Interviewer: The starting design is an antibody Fv against an iron-only hydrogenase system regulator from Bacillota.

Target: MNRDICIVGILVDERSCQAPEVQEVLTKHGSRILSRNGIPDPGKERGIITLTMQASDEERISLENDLNGIGGVYTKSFCLAKAIE

Starting design: VH: EVQLVQSGAEVKKPGASVKVSCKASGYTFTVSWMHWVRQAPGQGLEWIGGIRPDPGRTKYRQKFQGRVTMTADTSTSTVYMELSSLRSEDTAVYYCARHGSGRDEDDYKMSFDVWGQGTLVTVSS VL: DVQVTQSPSSLSASVGDRVTITCRSSESVTNDFGFNMLSWYLHKPGKAPQLLIYEGSNRASGVPDRFSGSGSGTDFTLTISSLQPEDFATYYCMQSFFYPLTFGQGTKVEIK

Predicted structure:
């Protein structure tokens, strides 16, 4: 299982988002998350979360699908480097 | 080729339960939500709920809450929808549908790109 | 729940006609980042529904270019530029921004 270094951008629209569910998903996938940075967007009622992950394609996509299934959440990702196991 | 194959037609009496299966192939089963949609005779499409197969997280439309249970068996790549306390208005064709996969179809998020063939459930008095 | 209303409920048309179907949601389904969480499906009796348009305007793979989607916010349109015999079907829009996911009532396109 190759675990690449990937960046995952998470856009949270608060009109429809179940915010506690976002945190539950991030905790579930925490073993693959190297770092997390949240950037509030004041006045727009939305949030931006950036993750650095070391994850296989399946692990990364699983996290993204969990998030996108919440409603009000949109993700994009890309991989920076091949993983070192 | 991604395929969703559903179990066969069922005839039930009011008050009974039905369990419809949806077997997935051609993609990694655990990376996508699976949804259930029904169409009663002469009616439009109605979303029932969805499940993420691992760990089995579900979301149900409120009108079905308490009567519907969705489960997944990752060893057989199969999702099940069980609807209890059946009434005549539950007569419908039931479809499973995959939301767009992140592996090959990153732009199909929260749209139903692959559908099962449908399962007719008839509730006869 | 977000209400989604299609118009018209049915229409009769001839092969070659331009057909326009509208879909209106009770709440905006365009997120704050500009993504339109609305899709269009084609449904024929005895067959599974088929995805035509996702994110308001993008054609799904294999869908002919005579199908196009447009709109944003609360108002969306599916256009068939030149109706073909295989296009006689019922069409549904679906919003996917809010749970529960909701479909329009459907638009039946019949041969004149």
């Amino acid at each position: 299982m190759n675990r690449d270094i990937c960046i995952v951008g998470i856009l949270v629209d608060e009109r429809s988002c179940q915010a506690p569910e976002v945190q539950e998903v991030l905790t579930k996938h925490g073993s693959r998350i190297l770092s997390r940075n949240g950037i509030p967007d004041p006045g727009k009622e939305r949030g931006i979360i950036t993750l650095t992950m070391q994850a296989s394609d399946e692990e990364r996509i699983s996290l993204e699908n969990d998030l996108n299934g919440i409603g009000g959440v949109y993700t994009k990702s890309f991989c920076l480097a091949k993983a070192i196991e | 080729e991604v395929q969703l194959v559903q179990s066969g037609a069922e005839v039930k009496k009011p008050g009974a339960s039905v369990k419809v299966s949806c077997k997935a192939s051609g993609y990694t089963f655990t990376v996508s939500w699976m949804h259930w949609v029904r169409q009663a005779p002469g009616q439009g499409l109605e979303w029932i709920g969805g499940i993420r197969p691992d760990p089995g997280r579900t979301k149900y439309r409120q009108k079905f809450q308490g009567r519907v249970t969705m489960t997944a068996d990752t060893s057989t790549s199969t999702v099940y929808m069980e609807l209890s306390s059946l009434r005549s208005e539950d007569t419908a064709v039931y479809y499973c549908a995959r939301h767009g996969s992140g592996r090959d179809e990153d732009d199909y998020k929260m749209s139903f790109d692959v559908w099962g063939q449908g399962t007719l459930v008839t509730v006869s008095s | 729940d977000v209400q989604v209303t299609q118009s018209p409920s049915s229409l009769s048309a001839s092969v070659g006609d331009r057909v326009t179907i509208t879909c209106r949601s009770s709440e905006s389904v365009t997120n704050d980042f500009g993504f339109n969480m609305l899709s269009w499906y084609l449904h024929k009796p005895g067959k599974a529904p088929q995805l035509l348009i996702y994110e308001g305007s993008n054609r799904a793979s294999g869908v002919p270019d005579r199908f196009s989607g447009s709109g944003s916010g609360t108002d969306f349109t599916l256009t068939i530029s030149s109706l073909q015999p295989e296009d006689f079907a019922t069409y549904y829009c679906m919003q996917s921004f809010f749970y529960p996911l909701t479909f329009g009532q459907g638009t039946k396109v019949e041969i004149k």

How does it sit?

Designer: All structures and outcomes here are computed, not measured. HC and LC mark the binder's heavy and light chains, unmarked residues are the target's, and numbering is sequential along each chain. The HC loops mainly face the target's helices, around Glu21, Lys28 and Glu58 to Gly69. The LC loops cover Leu11 to Ser16 and Gly69 to Tyr74.

Interviewer: In CDR-L3, LC Tyr99 lies against Gly69, Ile70 and Gly71, hydrogen-bonding to the Gly69 backbone. How does LC p.Tyr99Leu affect the bound state?

Designer: It is predicted to be destabilised. No reliable pose emerges, perhaps because leucine offers neither the hydroxyl nor a flat ring to cover the glycines.

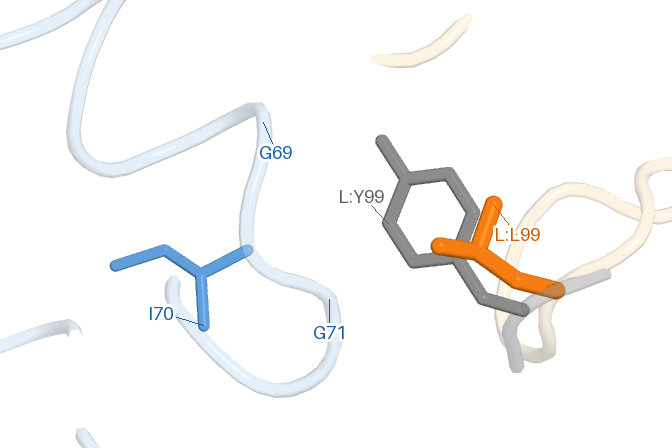
LC p.Tyr99Leu, with the old side chain gray, the new one orange, and target Gly69, Ile70 and Gly71 blue. Dashes in these pictures mark polar contacts in a single prediction; the text counts only contacts that most of the models share.

Interviewer: In CDR-L1, LC Phe33 rests on Leu11 and Arg46. Rate LC p.Phe33Ile: helps, hurts, or neutral?

Designer: It hurts predicted binding, and the placement becomes uncertain. Isoleucine is also hydrophobic, so shape probably matters.

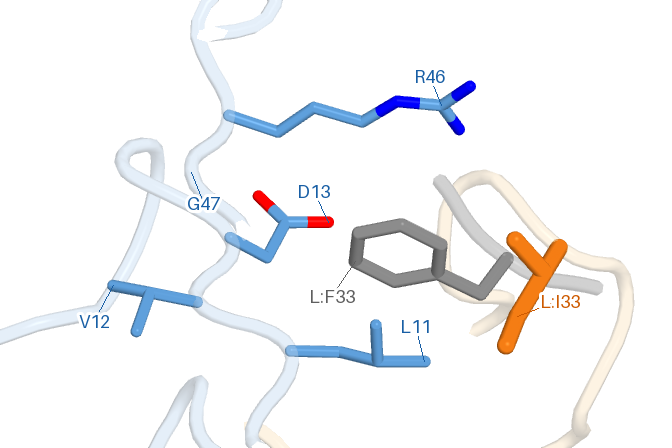
LC p.Phe33Ile, laid onto the earlier pose, near target Leu11 and Arg46.

Interviewer: At that same contact, should LC p.Phe33Asn be avoided?

Designer: Yes, expected binding drops, again without a dependable pose. A small polar amide presumably covers Leu11 poorly.

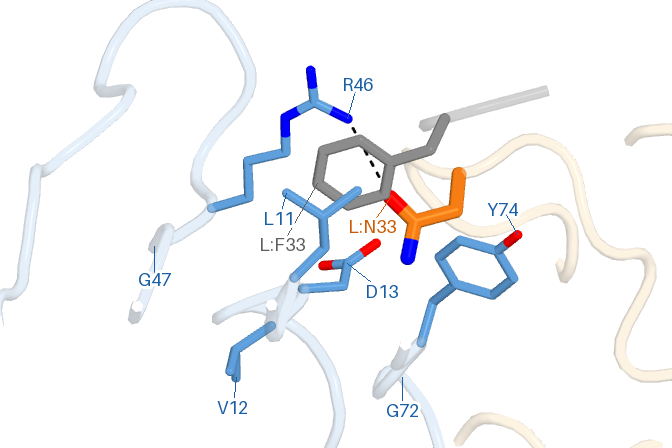
LC p.Phe33Asn near target Leu11, Asp13 and Arg46.

Interviewer: And what is expected of LC p.Phe33Tyr, relative to the running best?

Designer: Likely comparable. Tyrosine meets Leu11 and Ile48, suggesting that either aromatic ring serves. Ties are not carried forward, so the start remains the running best.

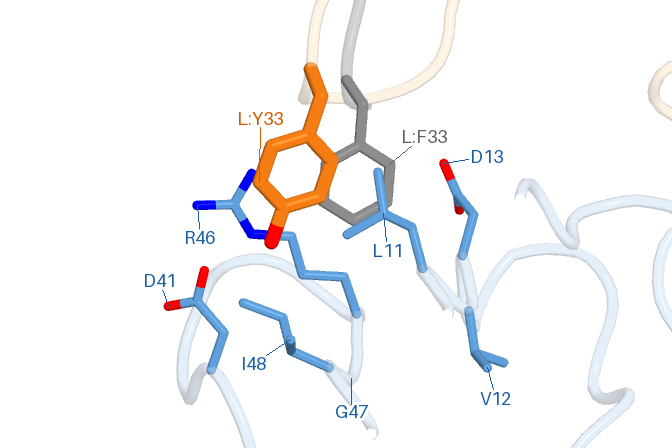
LC p.Phe33Tyr near target Leu11, Arg46 and Ile48.

Interviewer: In CDR-H2, HC Arg52 forms a salt bridge with Asp66, close to the like-charged Lys28. What does HC p.Arg52Lys do to the bound state?

Designer: The modelled complex is stabilised, and this replacement is kept. Lysine retains the bridge and adds a hydrogen bond to Ser62. Lys28 is still close, so the gain may reflect a better fit more than relief from repulsion, though contacts also shift elsewhere.

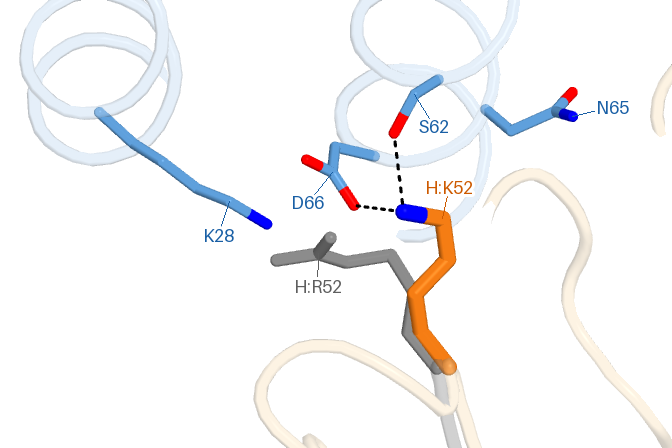
HC p.Arg52Lys among target Lys28, Ser62, Asn65 and Asp66.

Interviewer: In CDR-H3, HC His99 only grazes Asn68. Does HC p.His99Arg help, hurt, or neither?

Designer: It helps predicted binding and joins the running best. Arginine hydrogen-bonds to the Asn68 backbone, plausibly thanks to its longer reach. Elsewhere, LC Phe97 gains contact with Ser16, while HC Arg57 loses its bridge to Glu24.

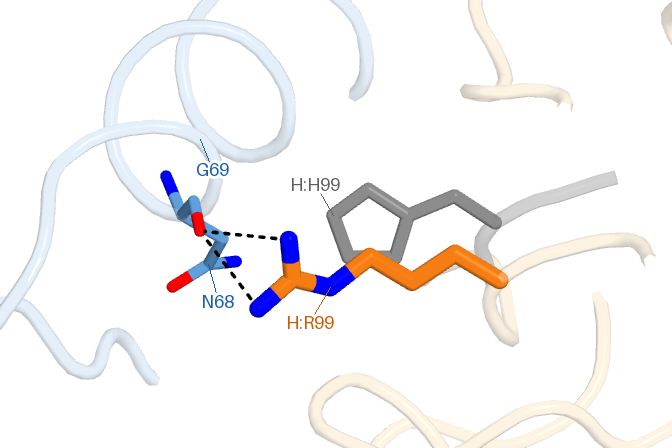
HC p.His99Arg beside target Asn68 and Gly69.

Interviewer: HC Arg57, in CDR-H2, now just brushes Val25 and Asp66. Should HC p.Arg57Lys be avoided?

Designer: Not necessarily; it is predicted to be neutral. Lysine makes a salt bridge with Glu21, and the contacts don't explain why that brings no gain.

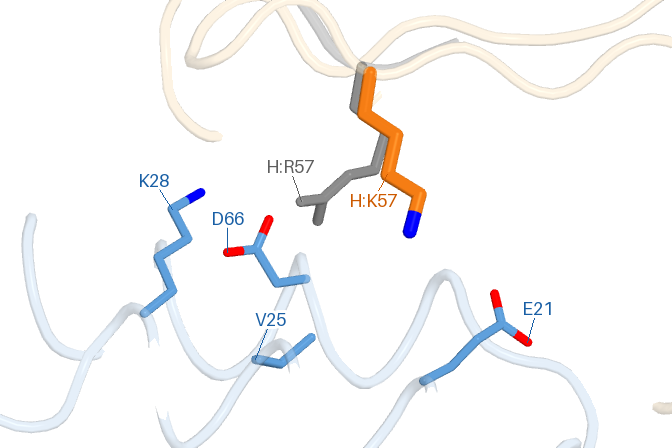
HC p.Arg57Lys near target Glu21, Val25 and Asp66.

Interviewer: HC Arg103, in CDR-H3, leans on Ile61. What is the expected outcome of HC p.Arg103Thr?

Designer: Likely similar to the running best. Threonine also meets Ile61, so this nonpolar contact apparently needs neither length nor charge.

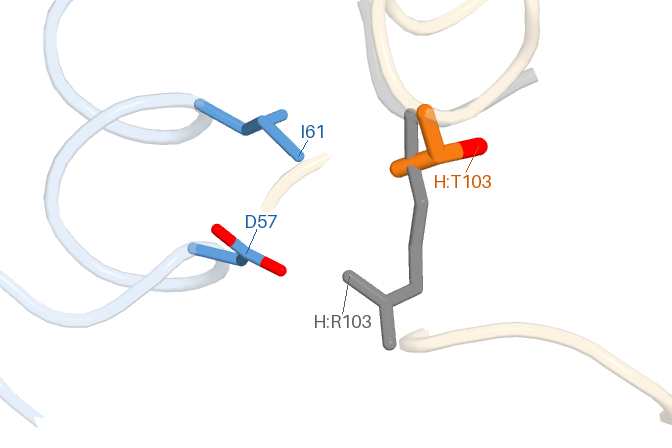
HC p.Arg103Thr beside target Asp57 and Ile61.

Interviewer: LC Asp32, in CDR-L1, touches Arg46 and the like-charged Asp13, with its backbone hydrogen-bonded to the latter. How would you characterise LC p.Asp32Tyr?

Designer: Computed stability is essentially unaltered. Tyrosine removes the like-charge pairing, adds a backbone hydrogen bond to Arg46 and spreads onto Arg15, Lys44 and Glu45. Covering such charged residues may cost as much in lost hydration as it returns.

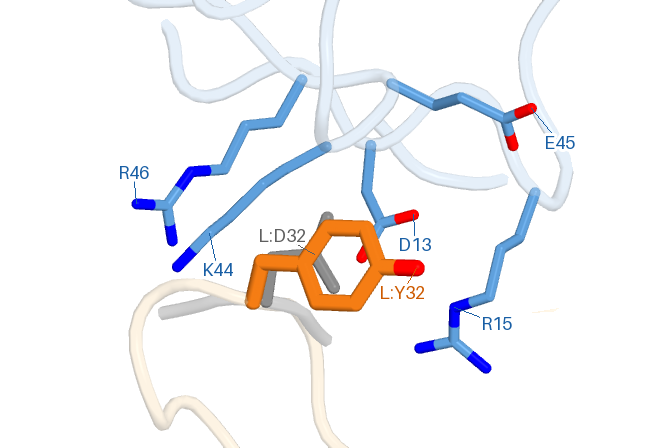
LC p.Asp32Tyr among target Asp13, Arg15, Lys44, Glu45 and Arg46.

Interviewer: HC Thr30, in CDR-H1, scarcely reaches Glu58. How do you rate HC p.Thr30Glu?

Designer: Neutral in the prediction. It puts a negative charge near Glu58, which water perhaps screens.

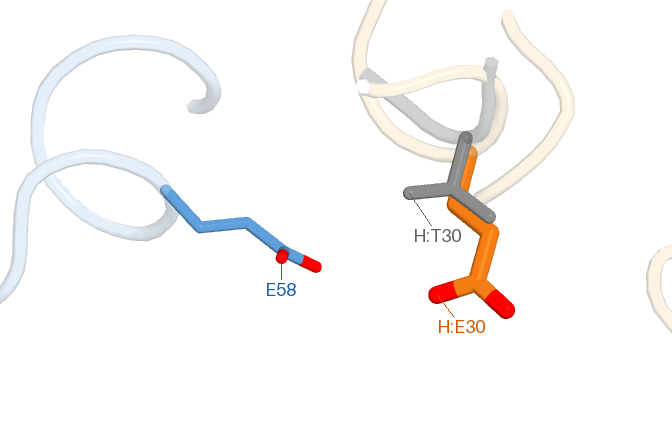
HC p.Thr30Glu beside target Glu58.

Interviewer: LC Met37, in CDR-L1, sits against Tyr74. Is LC p.Met37Glu one to avoid?

Designer: Yes, predicted binding drops sharply, and no trustworthy pose remains. The likely cost is burying a charge where a nonpolar side chain meets the ring.

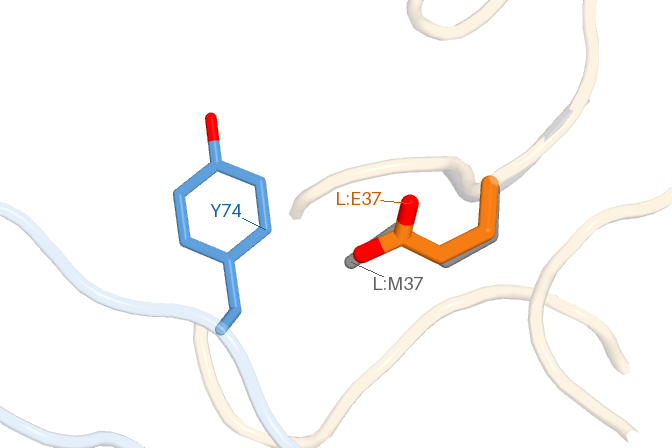
LC p.Met37Glu, laid onto the earlier pose, beside target Tyr74.

Interviewer: HC Trp33, in CDR-H1, covers Asn65 and Gly69 and hydrogen-bonds to the Asn65 backbone. How is HC p.Trp33Phe expected to compare?

Designer: Binding is likely impaired relative to the running best. Phenylalanine only skims Asn65, Asp66 and Gly69. Its ring is smaller and lacks the indole NH donor, and either difference could matter.

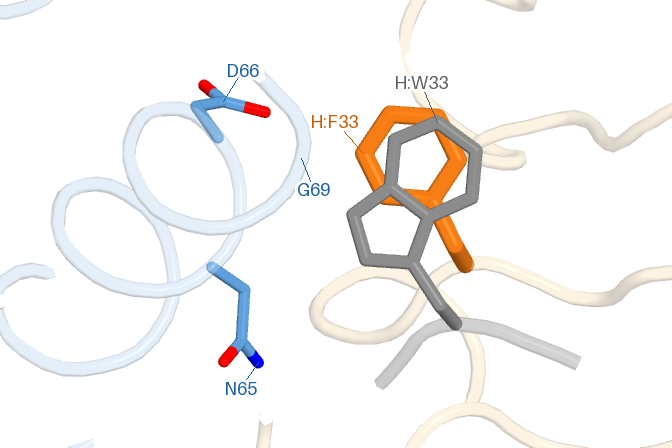
HC p.Trp33Phe near target Asn65, Asp66 and Gly69.

Interviewer: HC Pro55, in CDR-H2, has only glancing contact with Lys28. What is the impact of HC p.Pro55Asp on the bound state?

Designer: It is predicted to be greatly stabilised, giving a new running best. The aspartate forms a salt bridge with Lys28, as does neighbouring HC Asp54, which also hydrogen-bonds to Ser62. This attraction seems to outweigh repulsion from nearby Asp66, and losing proline may let the loop adjust.

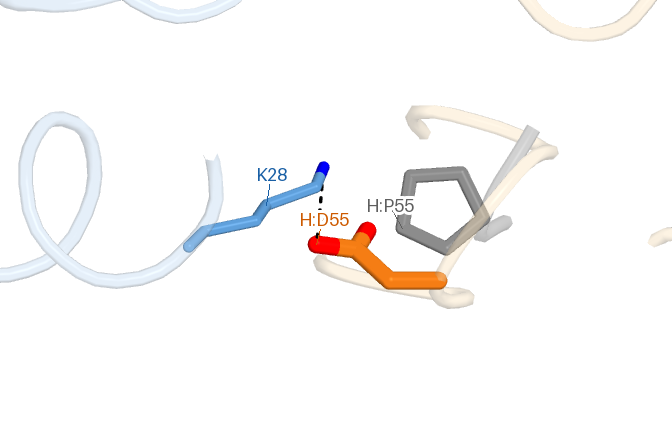
HC p.Pro55Asp beside target Lys28.

Interviewer: HC Lys109, in CDR-H3, lies along Asn68 and Tyr74 near Lys76, hydrogen-bonding to Tyr74 and the Thr75 backbone. Is HC p.Lys109Tyr helpful, harmful, or neutral?

Designer: Harmful to modelled binding. Tyrosine finds no lasting contact, and HC Asp107 loses its salt bridge with Lys76. A rigid ring probably cannot follow the slender lysine's path.

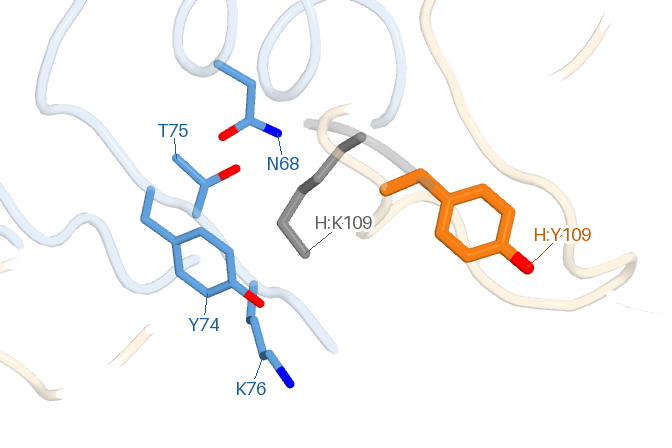
HC p.Lys109Tyr near target Asn68, Tyr74, Thr75 and Lys76.

Interviewer: LC Thr30, in CDR-L1, hydrogen-bonds through its backbone to Arg15. Should LC p.Thr30Asn be avoided?

Designer: Yes, computed binding falls. That bond survives, while HC Lys109 loses its hold on Tyr74. The local contacts leave this trial unexplained.

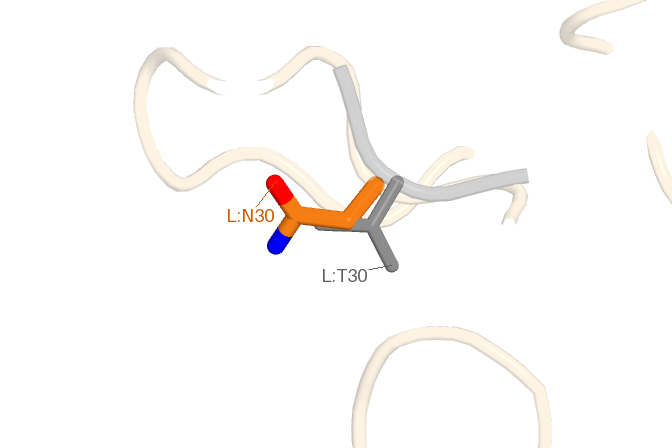
LC p.Thr30Asn, with no target residue close enough to draw.

Interviewer: HC Gly102, in CDR-H3, hardly meets Asn65. What is the binding prediction for HC p.Gly102Tyr?

Designer: Likely comparable to the running best. The ring merely brushes Ile61. HC Ser101 gains a backbone hydrogen bond to Asn65 while HC Lys109 loses its bonds to Tyr74 and Thr75, changes that may offset each other.

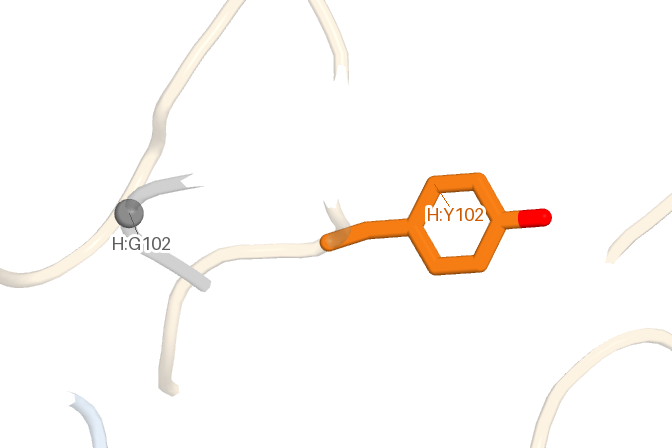
HC p.Gly102Tyr, with the old binder laid onto the new pose and no target residue close enough to draw.

Interviewer: LC Phe97, in CDR-L3, nestles among Asp13, Arg15, Ser16 and Gly72, with backbone hydrogen bonds to Ser16 and Gly72. How does LC p.Phe97Arg affect the bound state?

Designer: The predicted complex is destabilised. Arginine forms a salt bridge with Asp13, but that apparently cannot repay the lost packing and backbone bonds.

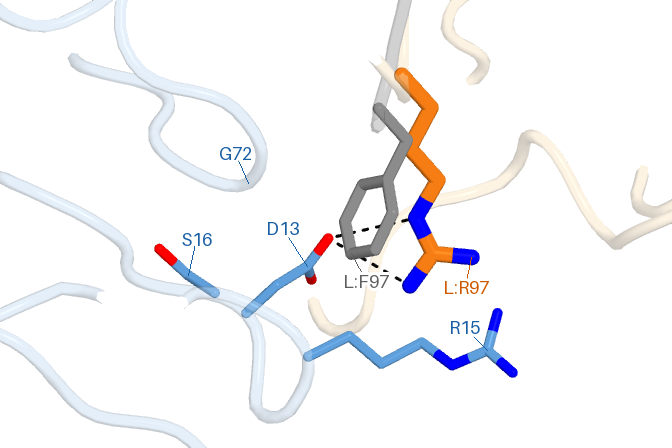
LC p.Phe97Arg among target Asp13, Arg15, Ser16 and Gly72.

Interviewer: Which design is best overall?

Designer: The one carrying HC p.Arg52Lys + p.Pro55Asp + p.His99Arg, with LC unchanged. It is predicted to bind far better than the start, with a confidently modelled interface.

Final design: VH: EVQLVQSGAEVKKPGASVKVSCKASGYTFTVSWMHWVRQAPGQGLEWIGGIKPDDGRTKYRQKFQGRVTMTADTSTSTVYMELSSLRSEDTAVYYCARRGSGRDEDDYKMSFDVWGQGTLVTVSS VL: DVQVTQSPSSLSASVGDRVTITCRSSESVTNDFGFNMLSWYLHKPGKAPQLLIYEGSNRASGVPDRFSGSGSGTDFTLTISSLQPEDFATYYCMQSFFYPLTFGQGTKVEIK

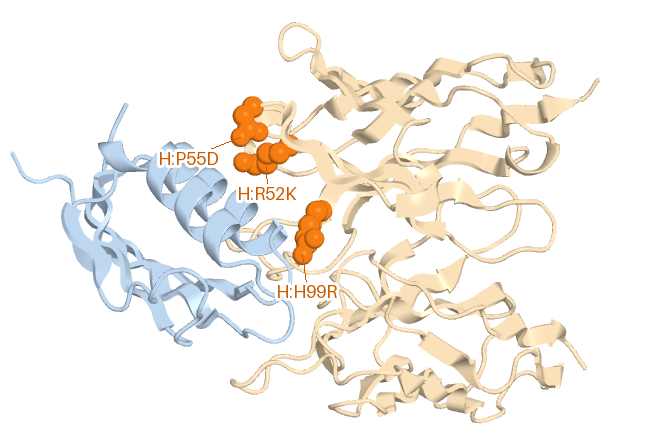
The whole final complex, target pale blue and binder pale orange, with side chains that differ from the start as orange spheres.

Interviewer: What does this target want from a binder?

Designer: Along the helices, the predictions favour matched charges and donors that reach the backbone: aspartates at HC 54 and 55 for Lys28, lysine at HC 52 for Asp66 and Ser62, arginine at HC 99 for Asn68, and tryptophan at HC 33 for Asn65.

Across the strands and loops, they favour aromatic rings at LC 33, 97 and 99, with nonpolar LC Met37 and flexible HC Lys109 against Tyr74. LC Thr30 is also preferred, for unclear reasons. HC 30, 57, 102 and 103 and LC 32 tolerate the replacements tried, without predicted gain.

They argue against giving up those rings, shrinking HC Trp33, putting tyrosine at HC 109 and, above all, placing an acid against Tyr74 at LC 37.